Reading a minibinder one design at a time

The target is an HTH marR-type domain-containing protein from the Terrabacteria group.

Target sequence: MVRNAEQVDRAPTADEGESIATLVFHVARDVRVALERQLSSHGITAQQASLARLLRAWERKKKPSPFQIAARLGTDGAGMTRLIDRLEAKGVVVRHVGGGDRRLITIELTDTGMAIAKKASPTFQSVNRQLLEGFTDHEVEHLTDMLHRLLKNARSLGEHD

Starting minibinder: SRSAKAFGKFLSRAKEILKELLNGASKEEIENKLMKSYMKYSLYFTEDQLDEASKVINYILSQ

In silico complex, binder last:
């Protein structure tokens, strides 16, 4: 093993004039690393916790379709199907199929899934709060708007012919 | 606090969305808008606010 393995490859800092795309990548990576580390002590992945948190909103009356979940989490249908399969195998969600020949599939959070969502909530909230340390409310609103505009542009990149 | 401001904004937006439903917007459109608002604000919510947001969403969708 050489000294390069002992010197952890560090992401360039914002002070080095990195592009916006590179900065977004670094922020997303570091946030994900922090979430995975903090959630691992609870035996859950960040992806599992994110889906459970989303499903918590419908807990009492409406159970969303996989399509609605994928749209909210920004993932494709195949990836969402695999995630739902894994969570169903773990007892986190249950799948409901509509009667007749309609392909009405809805996803419901189980008691185990609700417990996971509630256990993970403080971690998501703490990471979000720490990420925004030092920002004013006006800055957060403005940044949020700009990030949504950037996300729209980024999604267009994947759909060019 | 950011939690109180975010929850207030969520409720204000939910009122607007309910008006759209009552004016003939589809349940699918209403559900998408409610979930967009929930995803925008819910990371700021306390546990009580998360439970209340679920009640608000489900109330509107039951109309």
């Amino acid at each position: 093993m050489v000294r390069n393995a002992e010197q952890v490859d560090r992401a360039p800092t914002a002070d080095e004039g990195e592009s916006i795309a590179t900065l977004v990548f670094h922020v997303a990576r570091d946030v994900r690393v922090a979430l995975e580390r903090q959630l691992s002590s609870h035996g859950i992945t960040a992806q599992q916790a994110s889906l459970a948190r989303l499903l918590r909103a419908w807990e009492r009356k409406k159970k969303p379709s996989p399509f609605q979940i994928a749209a909210r989490l920004g993932t494709d249908g195949a990836g969402m199907t695999r995630l739902i399969d894994r969570l169903e195998a773990k007892g986190v969600v249950v799948r409901h199929v509509g009667g007749g020949d309609r392909r009405l599939i809805t996803i419901e959070l189980t008691d185990t899934g609700m417990a996971i969502a509630k256990k993970a909530s403080p971690t998501f909230q703490s990471v979000n709060r720490q990420l925004l340390e030092g920002f004013t409310d006006h800055e957060v609103e403005h940044l949020t708007d700009m990030l949504h505009r950037l996300l729209k542009n980024a999604r267009s990149l994947g759909e060019h012919d | 606090s950011r939690s109180a401001k975010a929850f207030g904004k969520f409720l204000s937006r939910a009122k607007e969305i309910l008006k759209e439903l009552l004016n003939g917007a589809s349940k699918e459109e209403i559900e998408n808008k409610l979930m967009k608002s929930y995803m925008k604000y819910s990371l700021y919510f306390t546990e009580d606010q998360l439970d209340e947001a679920s009640k608000v969403i489900n109330y509107i969708l039951s109309q």

All structures and binding outcomes here are computed predictions, not measurements.

Q: With the starting binder as the reference, would Tyr38Leu + Ser42Thr + Leu50Met loosen its grip?

A: Yes, the predicted grip loosens. In the reference, Tyr38 and Ser42 on helix 2 touch the target's Ala57 and Arg53, and Leu50 on helix 3 rests against its Arg56. The variant cannot be placed reliably, and no single change can be blamed.

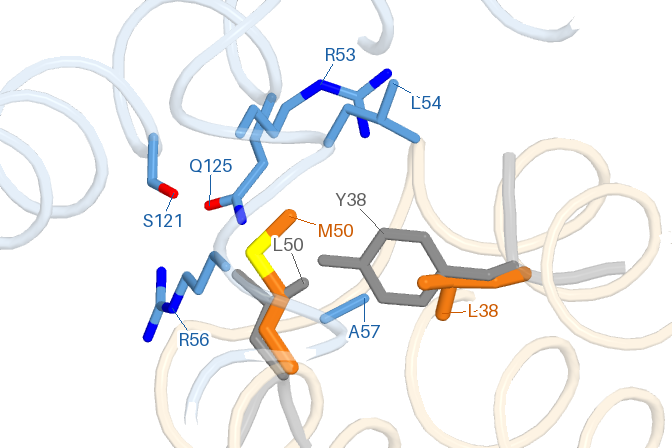
Leu50Met and Tyr38Leu overlaid on the earlier pose near target Arg56 and Ala57, with old side chains gray, new ones orange and target residues blue. These views use one predicted model apiece and draw its polar contacts as dashes; only those that persist from model to model count as bonds in the text.

Q: Is Glu31Tyr + Glu47Arg neutral for binding?

A: No, it is predicted to be detrimental. Binder Glu31 hydrogen-bonds to target Trp58, while Glu47 forms a salt bridge with target Arg56. The new pose is uncertain, but an arginine facing Arg56 would plausibly turn attraction into repulsion.

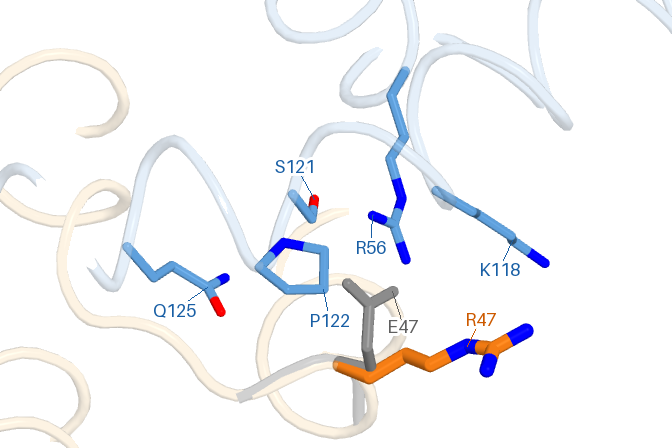
Glu47Arg overlaid on the earlier pose near target Arg56 and Ser121.

Q: How would you describe the impact of Met35Pro + Met39Glu + Leu43Gly?

A: Negative, the prediction suggests, with no convincing complex. These helix 2 residues lie against target side chains including Trp58, Leu54 and Phe124, respectively. Proline and glycine tend to destabilize helices, and glutamate brings charge to a greasy contact, so any could contribute.

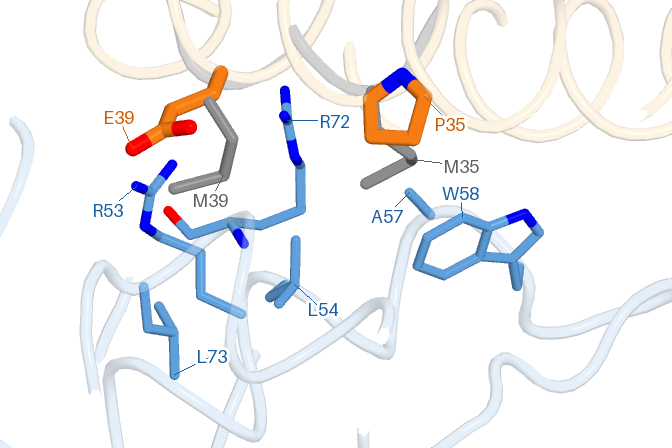
Met35Pro and Met39Glu overlaid on the earlier pose near target Leu54, Ala57 and Trp58.

Q: True or false: the Glu31Phe variant binds less tightly than the reference.

A: True, as modelled, and its pose is unresolved. Phenylalanine cannot keep the glutamate's hydrogen bond to target Trp58, and its ring may be too bulky for the space beside target Lys62.

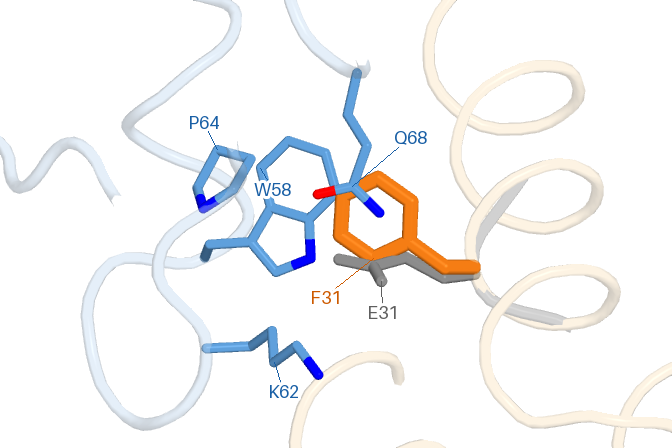
Glu31Phe overlaid on the earlier pose near target Trp58 and Lys62.

Q: Is binding lower or higher after Ser42Glu?

A: Higher, by prediction. The serine's hydrogen bond to target Arg53 becomes a salt bridge, although binder Glu47 loses its bond to target Ser121. Pairing opposite charges probably explains the gain. This design becomes the reference.

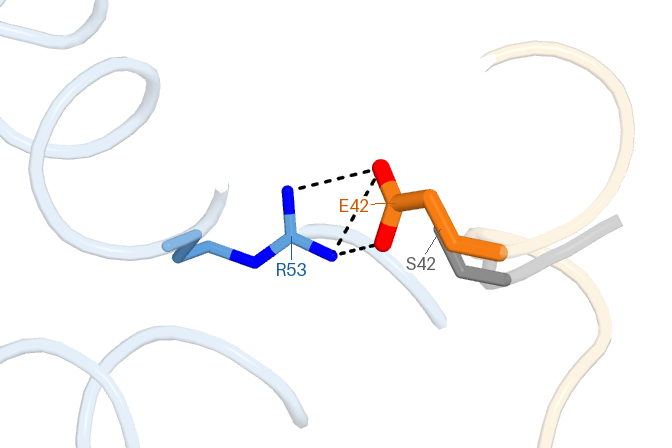
Ser42Glu beside target Arg53.

Q: Does the Leu61Tyr variant hold on more tightly?

A: Seemingly not; its computed grip stays similar. Near the end of helix 3, tyrosine keeps leucine's packing against target Trp58 and Lys62 and adds a hydrogen bond to Trp58. Binder Glu31 loses its own contacts with that tryptophan, so the effects may cancel. The reference stands.

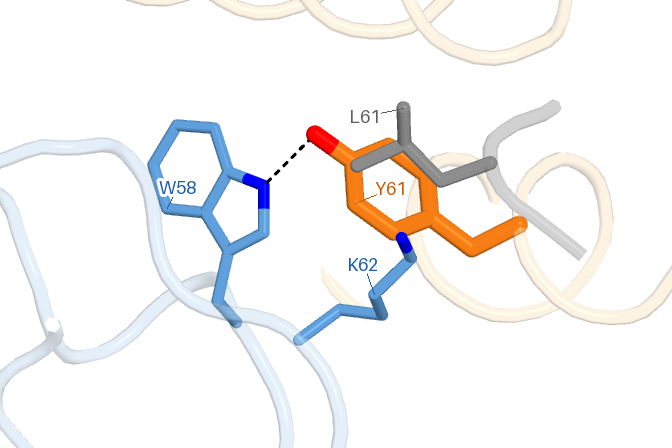
Leu61Tyr beside target Trp58 and Lys62.

Q: Would Glu31Ala + Met35Val + Lys36Asp cost the binder some grip?

A: No, its grip is expected to tighten. Ala31 gives up the contacts with target Trp58, while Val35 stays on that ring and trades target Leu54 and Arg72 for Pro64 and Ile69. Lys36 only grazed the like-charged Arg72, whereas Asp36 forms a salt bridge with it. That pairing is a plausible contributor, though it is not tested alone. Elsewhere, binder Ser62 gains a hydrogen bond to target Lys62, and binder Lys9 loses its bridge to target Glu141. All three changes enter the reference.

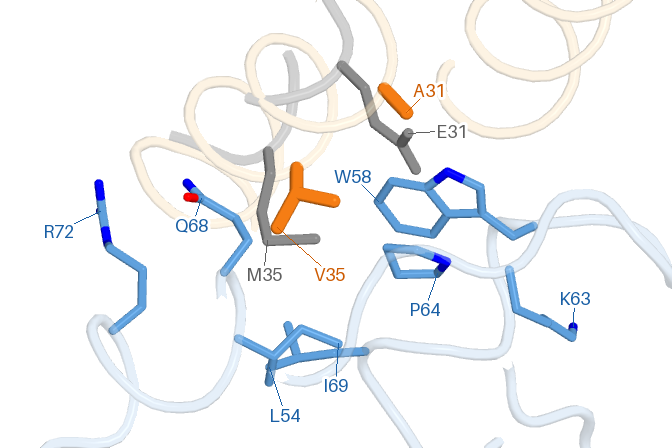
Met35Val and Glu31Ala near target Trp58, Pro64 and Ile69.

Q: Is Tyr38Arg + Asp48Glu a neutral change?

A: No, it is computed to be highly detrimental, leaving no trustworthy pose. Binder Tyr38 covers target Leu54, Ala57 and Trp58, while Asp48 has no lasting contact. Losing the ring's packing may matter in this setting, but the two changes are not separated.

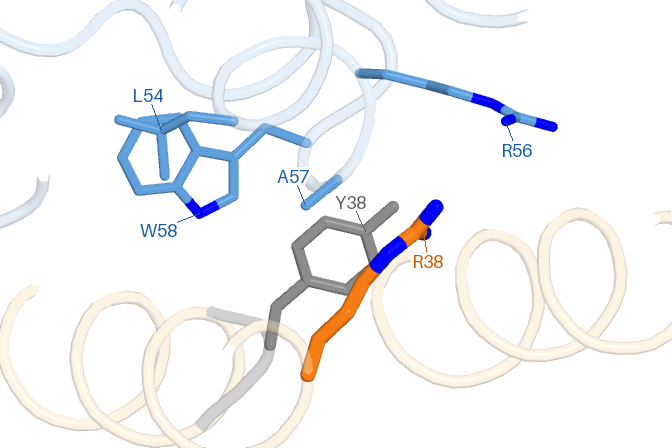
Tyr38Arg near target Leu54, Arg56, Ala57 and Trp58.

Q: What is the impact of Arg2Asp + Tyr38Met + Asn58Gly?

A: Strongly negative, most likely, since the model finds no dependable arrangement. Arg2 on helix 1 pairs with target Asp137, which an aspartate could repel. Binder Tyr38 loses its ring, and glycine removes the Asn58 side chain that bonds to the target backbone at Ala57 and Glu59.

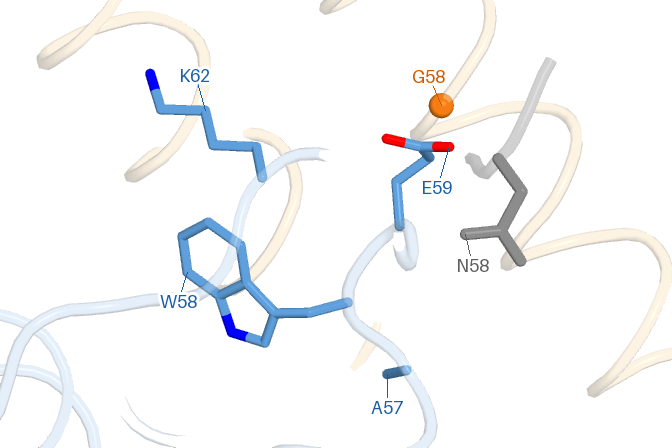
Asn58Gly near target Ala57, Trp58 and Glu59.

Q: True or false: Lys27Met + Tyr38Arg + Leu61Tyr binds less tightly than the reference.

A: False; it is predicted to bind more tightly, in a shifted pose. Arg38 keeps tyrosine's contact with target Ala57 and forms a salt bridge with target Glu59, despite lying near the positive Arg56. Tyr61 rests on target Glu59 and Arg60, where leucine touched Lys62. Position 27 goes from no steady contact to brushing Arg60. Binder Glu28 gains bridges to target Arg60 and Lys62, and Lys9 regains Glu141, while some helix 2 packing is lost.

Tyr38Arg has already appeared in a much poorer design and Leu61Tyr in a neutral one, so their value seems to depend on their company. All three changes are carried forward.

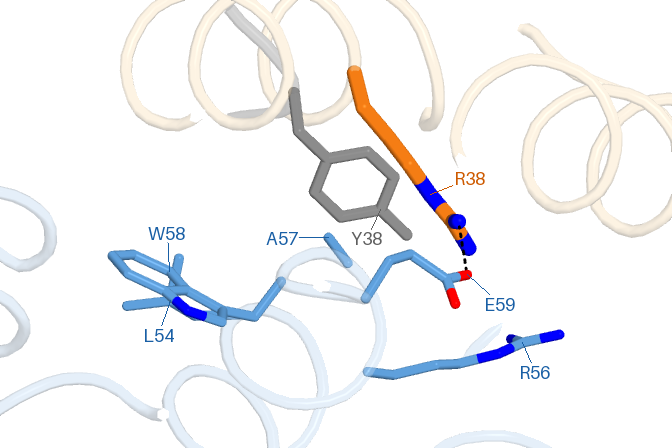
Tyr38Arg near target Arg56, Ala57 and Glu59.

Q: Is binding lower or higher after Glu28Thr + Ala31Gln + Tyr44Ile?

A: Much lower in the prediction, with no settled pose. Threonine cannot keep Glu28's salt bridges, and glutamine may crowd target Arg60, which Ala31 touches. Binder Tyr44's packing against target Leu132 may suffer too.

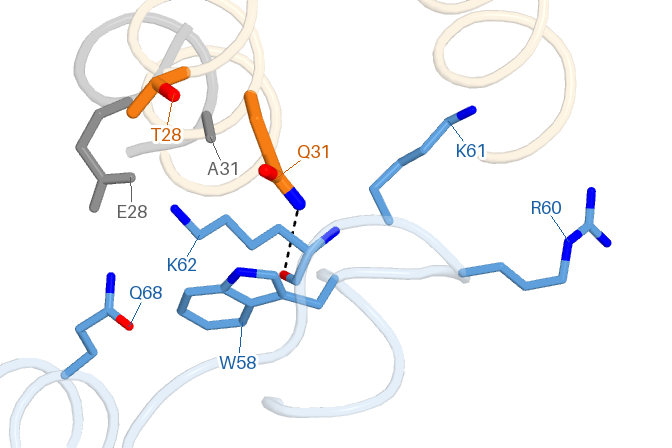
Ala31Gln and Glu28Thr near target Arg60, Lys62 and Gln68.

Q: Does Arg2Lys + Met39Arg + Leu50Thr hold the target more tightly?

A: Seemingly not; the modelled grip loosens greatly and the placement is unclear. Binder Arg2 bridges to target Asp137, and Leu50 makes only glancing contacts. Met39 nestles against target Arg53, Leu54 and Ala57, where a positive charge probably fits poorly.

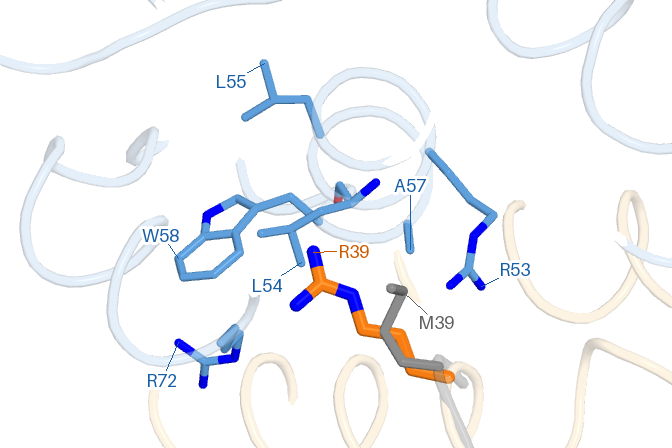
Met39Arg overlaid on the earlier pose near target Arg53, Leu54 and Ala57.

Q: Would the Lys40Phe + Phe45Leu variant lose grip?

A: No, its computed grip tightens. Binder Lys40 just reaches target His148, and Phe40 has no steady partner. Loop residue 45 keeps its backbone hydrogen bond to target Gln125, so local contacts do not explain the gain. Elsewhere, binder Asn32 and Met39 gain backbone hydrogen bonds to target Arg72 and Arg53, and Glu42 adds a bridge to target Arg56. Binder Arg2 lets go, and Glu28 loses its bond to target Gln68. The effect may be indirect, and this design becomes the reference.

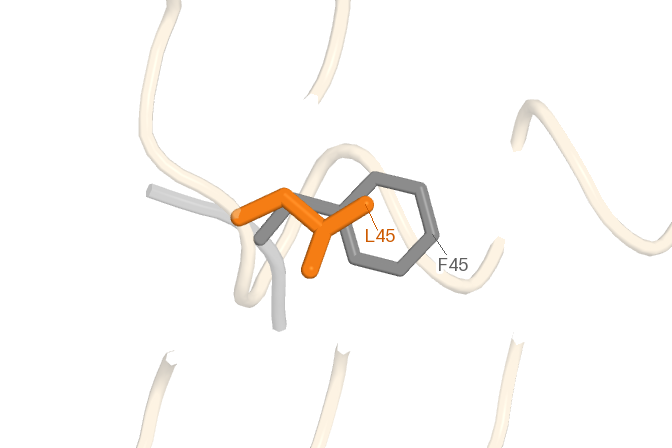
Phe45Leu, with no target residue close enough to draw.

Q: Is Met39His + Glu47Phe neutral for binding?

A: No, it is predicted to be very detrimental, with no credible pose. Histidine puts a polar ring where flexible Met39 meets target Leu54 and Ala57, and phenylalanine cannot keep Glu47's salt bridge to target Arg56. Either could be costly.

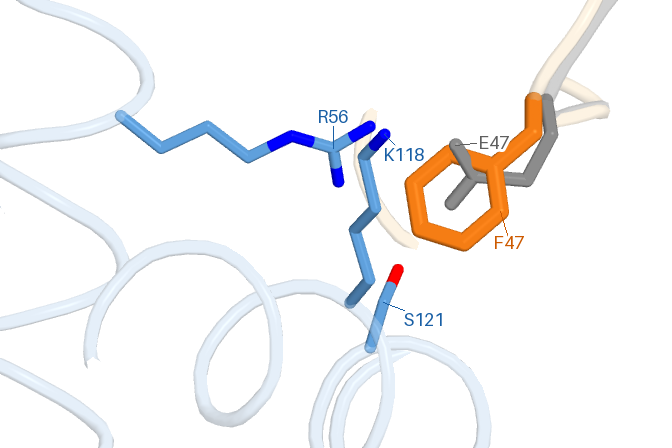
Glu47Phe overlaid on the earlier pose near target Arg56, Lys118 and Ser121.

Q: How would you describe the impact of Arg2Lys + Arg38Ile?

A: Sharply negative, as computed, and the binder's position is in doubt. Arg2 no longer has a steady target contact, so suspicion falls on losing Arg38's bridge to target Glu59, although that change is not isolated.

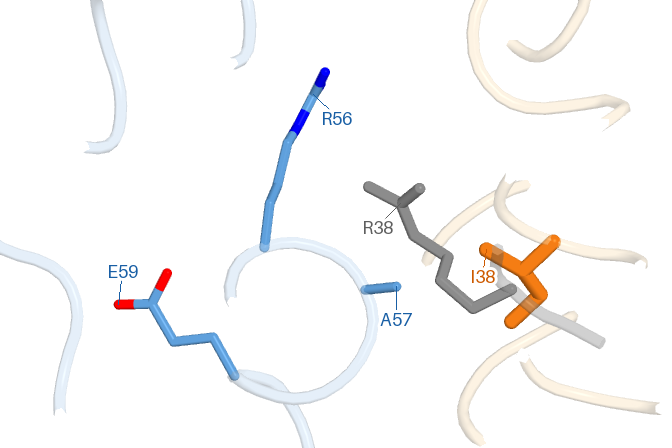
Arg38Ile near target Arg56, Ala57 and Glu59.

Q: True or false: Arg2Lys + Met39Ser + Glu47Leu binds less tightly than the reference.

A: True; it is expected to bind far less tightly, with no reliable pose. Beyond the conservative swap at unengaged position 2, serine offers little of Met39's packing surface, and leucine has no charge for target Arg56. Both echo earlier losses involving these positions.

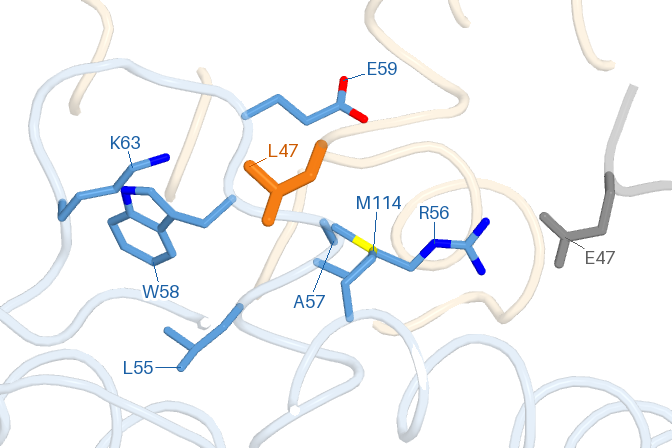
Glu47Leu overlaid on the earlier pose near target Arg56, Ala57 and Glu59.

Q: Is binding lower or higher after Glu42Phe + Tyr44Ala + Leu50Tyr?

A: Far lower, by prediction, without a well-defined complex. Phenylalanine cannot keep Glu42's bridges to target Arg53 and Arg56, and alanine lacks the side chain of Tyr44, which hydrogen-bonds to target Asn128. Tyrosine adds bulk where Leu50 only skims Arg56. Their separate costs are unknown.

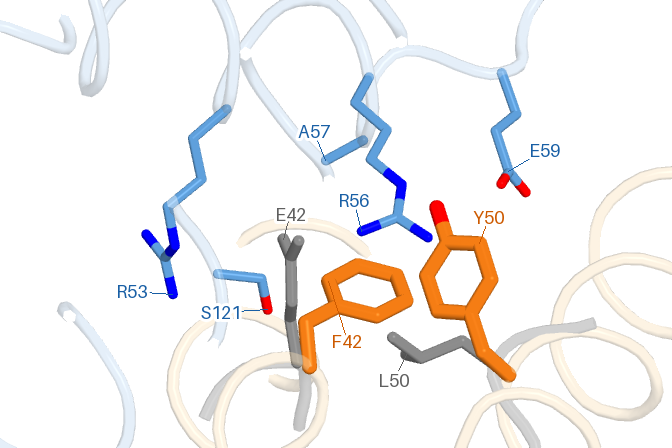
Glu42Phe and Leu50Tyr overlaid on the earlier pose near target Arg53 and Arg56.

The best design overall carries Lys27Met + Glu31Ala + Met35Val + Lys36Asp + Tyr38Arg + Lys40Phe + Ser42Glu + Phe45Leu + Leu61Tyr. It is predicted to bind far better than the start, with a confidently modelled interface.

Final sequence: SRSAKAFGKFLSRAKEILKELLNGASMEEIANKLVDSRMFYELYLTEDQLDEASKVINYIYSQ

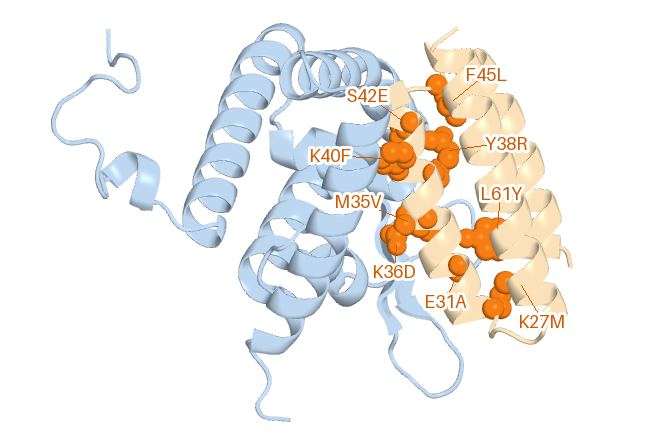
The final complex, with the target pale blue, the binder pale orange and side chains that differ from the start as orange spheres.

What does this target want? The predictions favor acidic binder residues facing its arginines: Glu28 at Arg60, Asp36 at Arg72, Glu42 at Arg53 and Arg56, and Glu47 at Arg56. Of these, only Glu42 is supported by a change made alone. Positive binder residues suit the target's acids, with Lys5 at Asp137, Lys9 at Glu141 and, in the final pose, Arg38 at Glu59.

Helix 2 carries most of the interface. The models favor a small residue at binder position 31 and nonpolar side chains at 35, 39 and 43, against target Trp58, Leu54 and Phe124, respectively, with binder Tyr44 bonding to target Asn128. They disfavor designs that put an aromatic ring at 31, replace Met39 with something polar or charged, remove the acids at 28, 42 or 47, or introduce proline or glycine into the contacting helices. Most of these warnings come from combined changes, so they apply less surely to any one residue.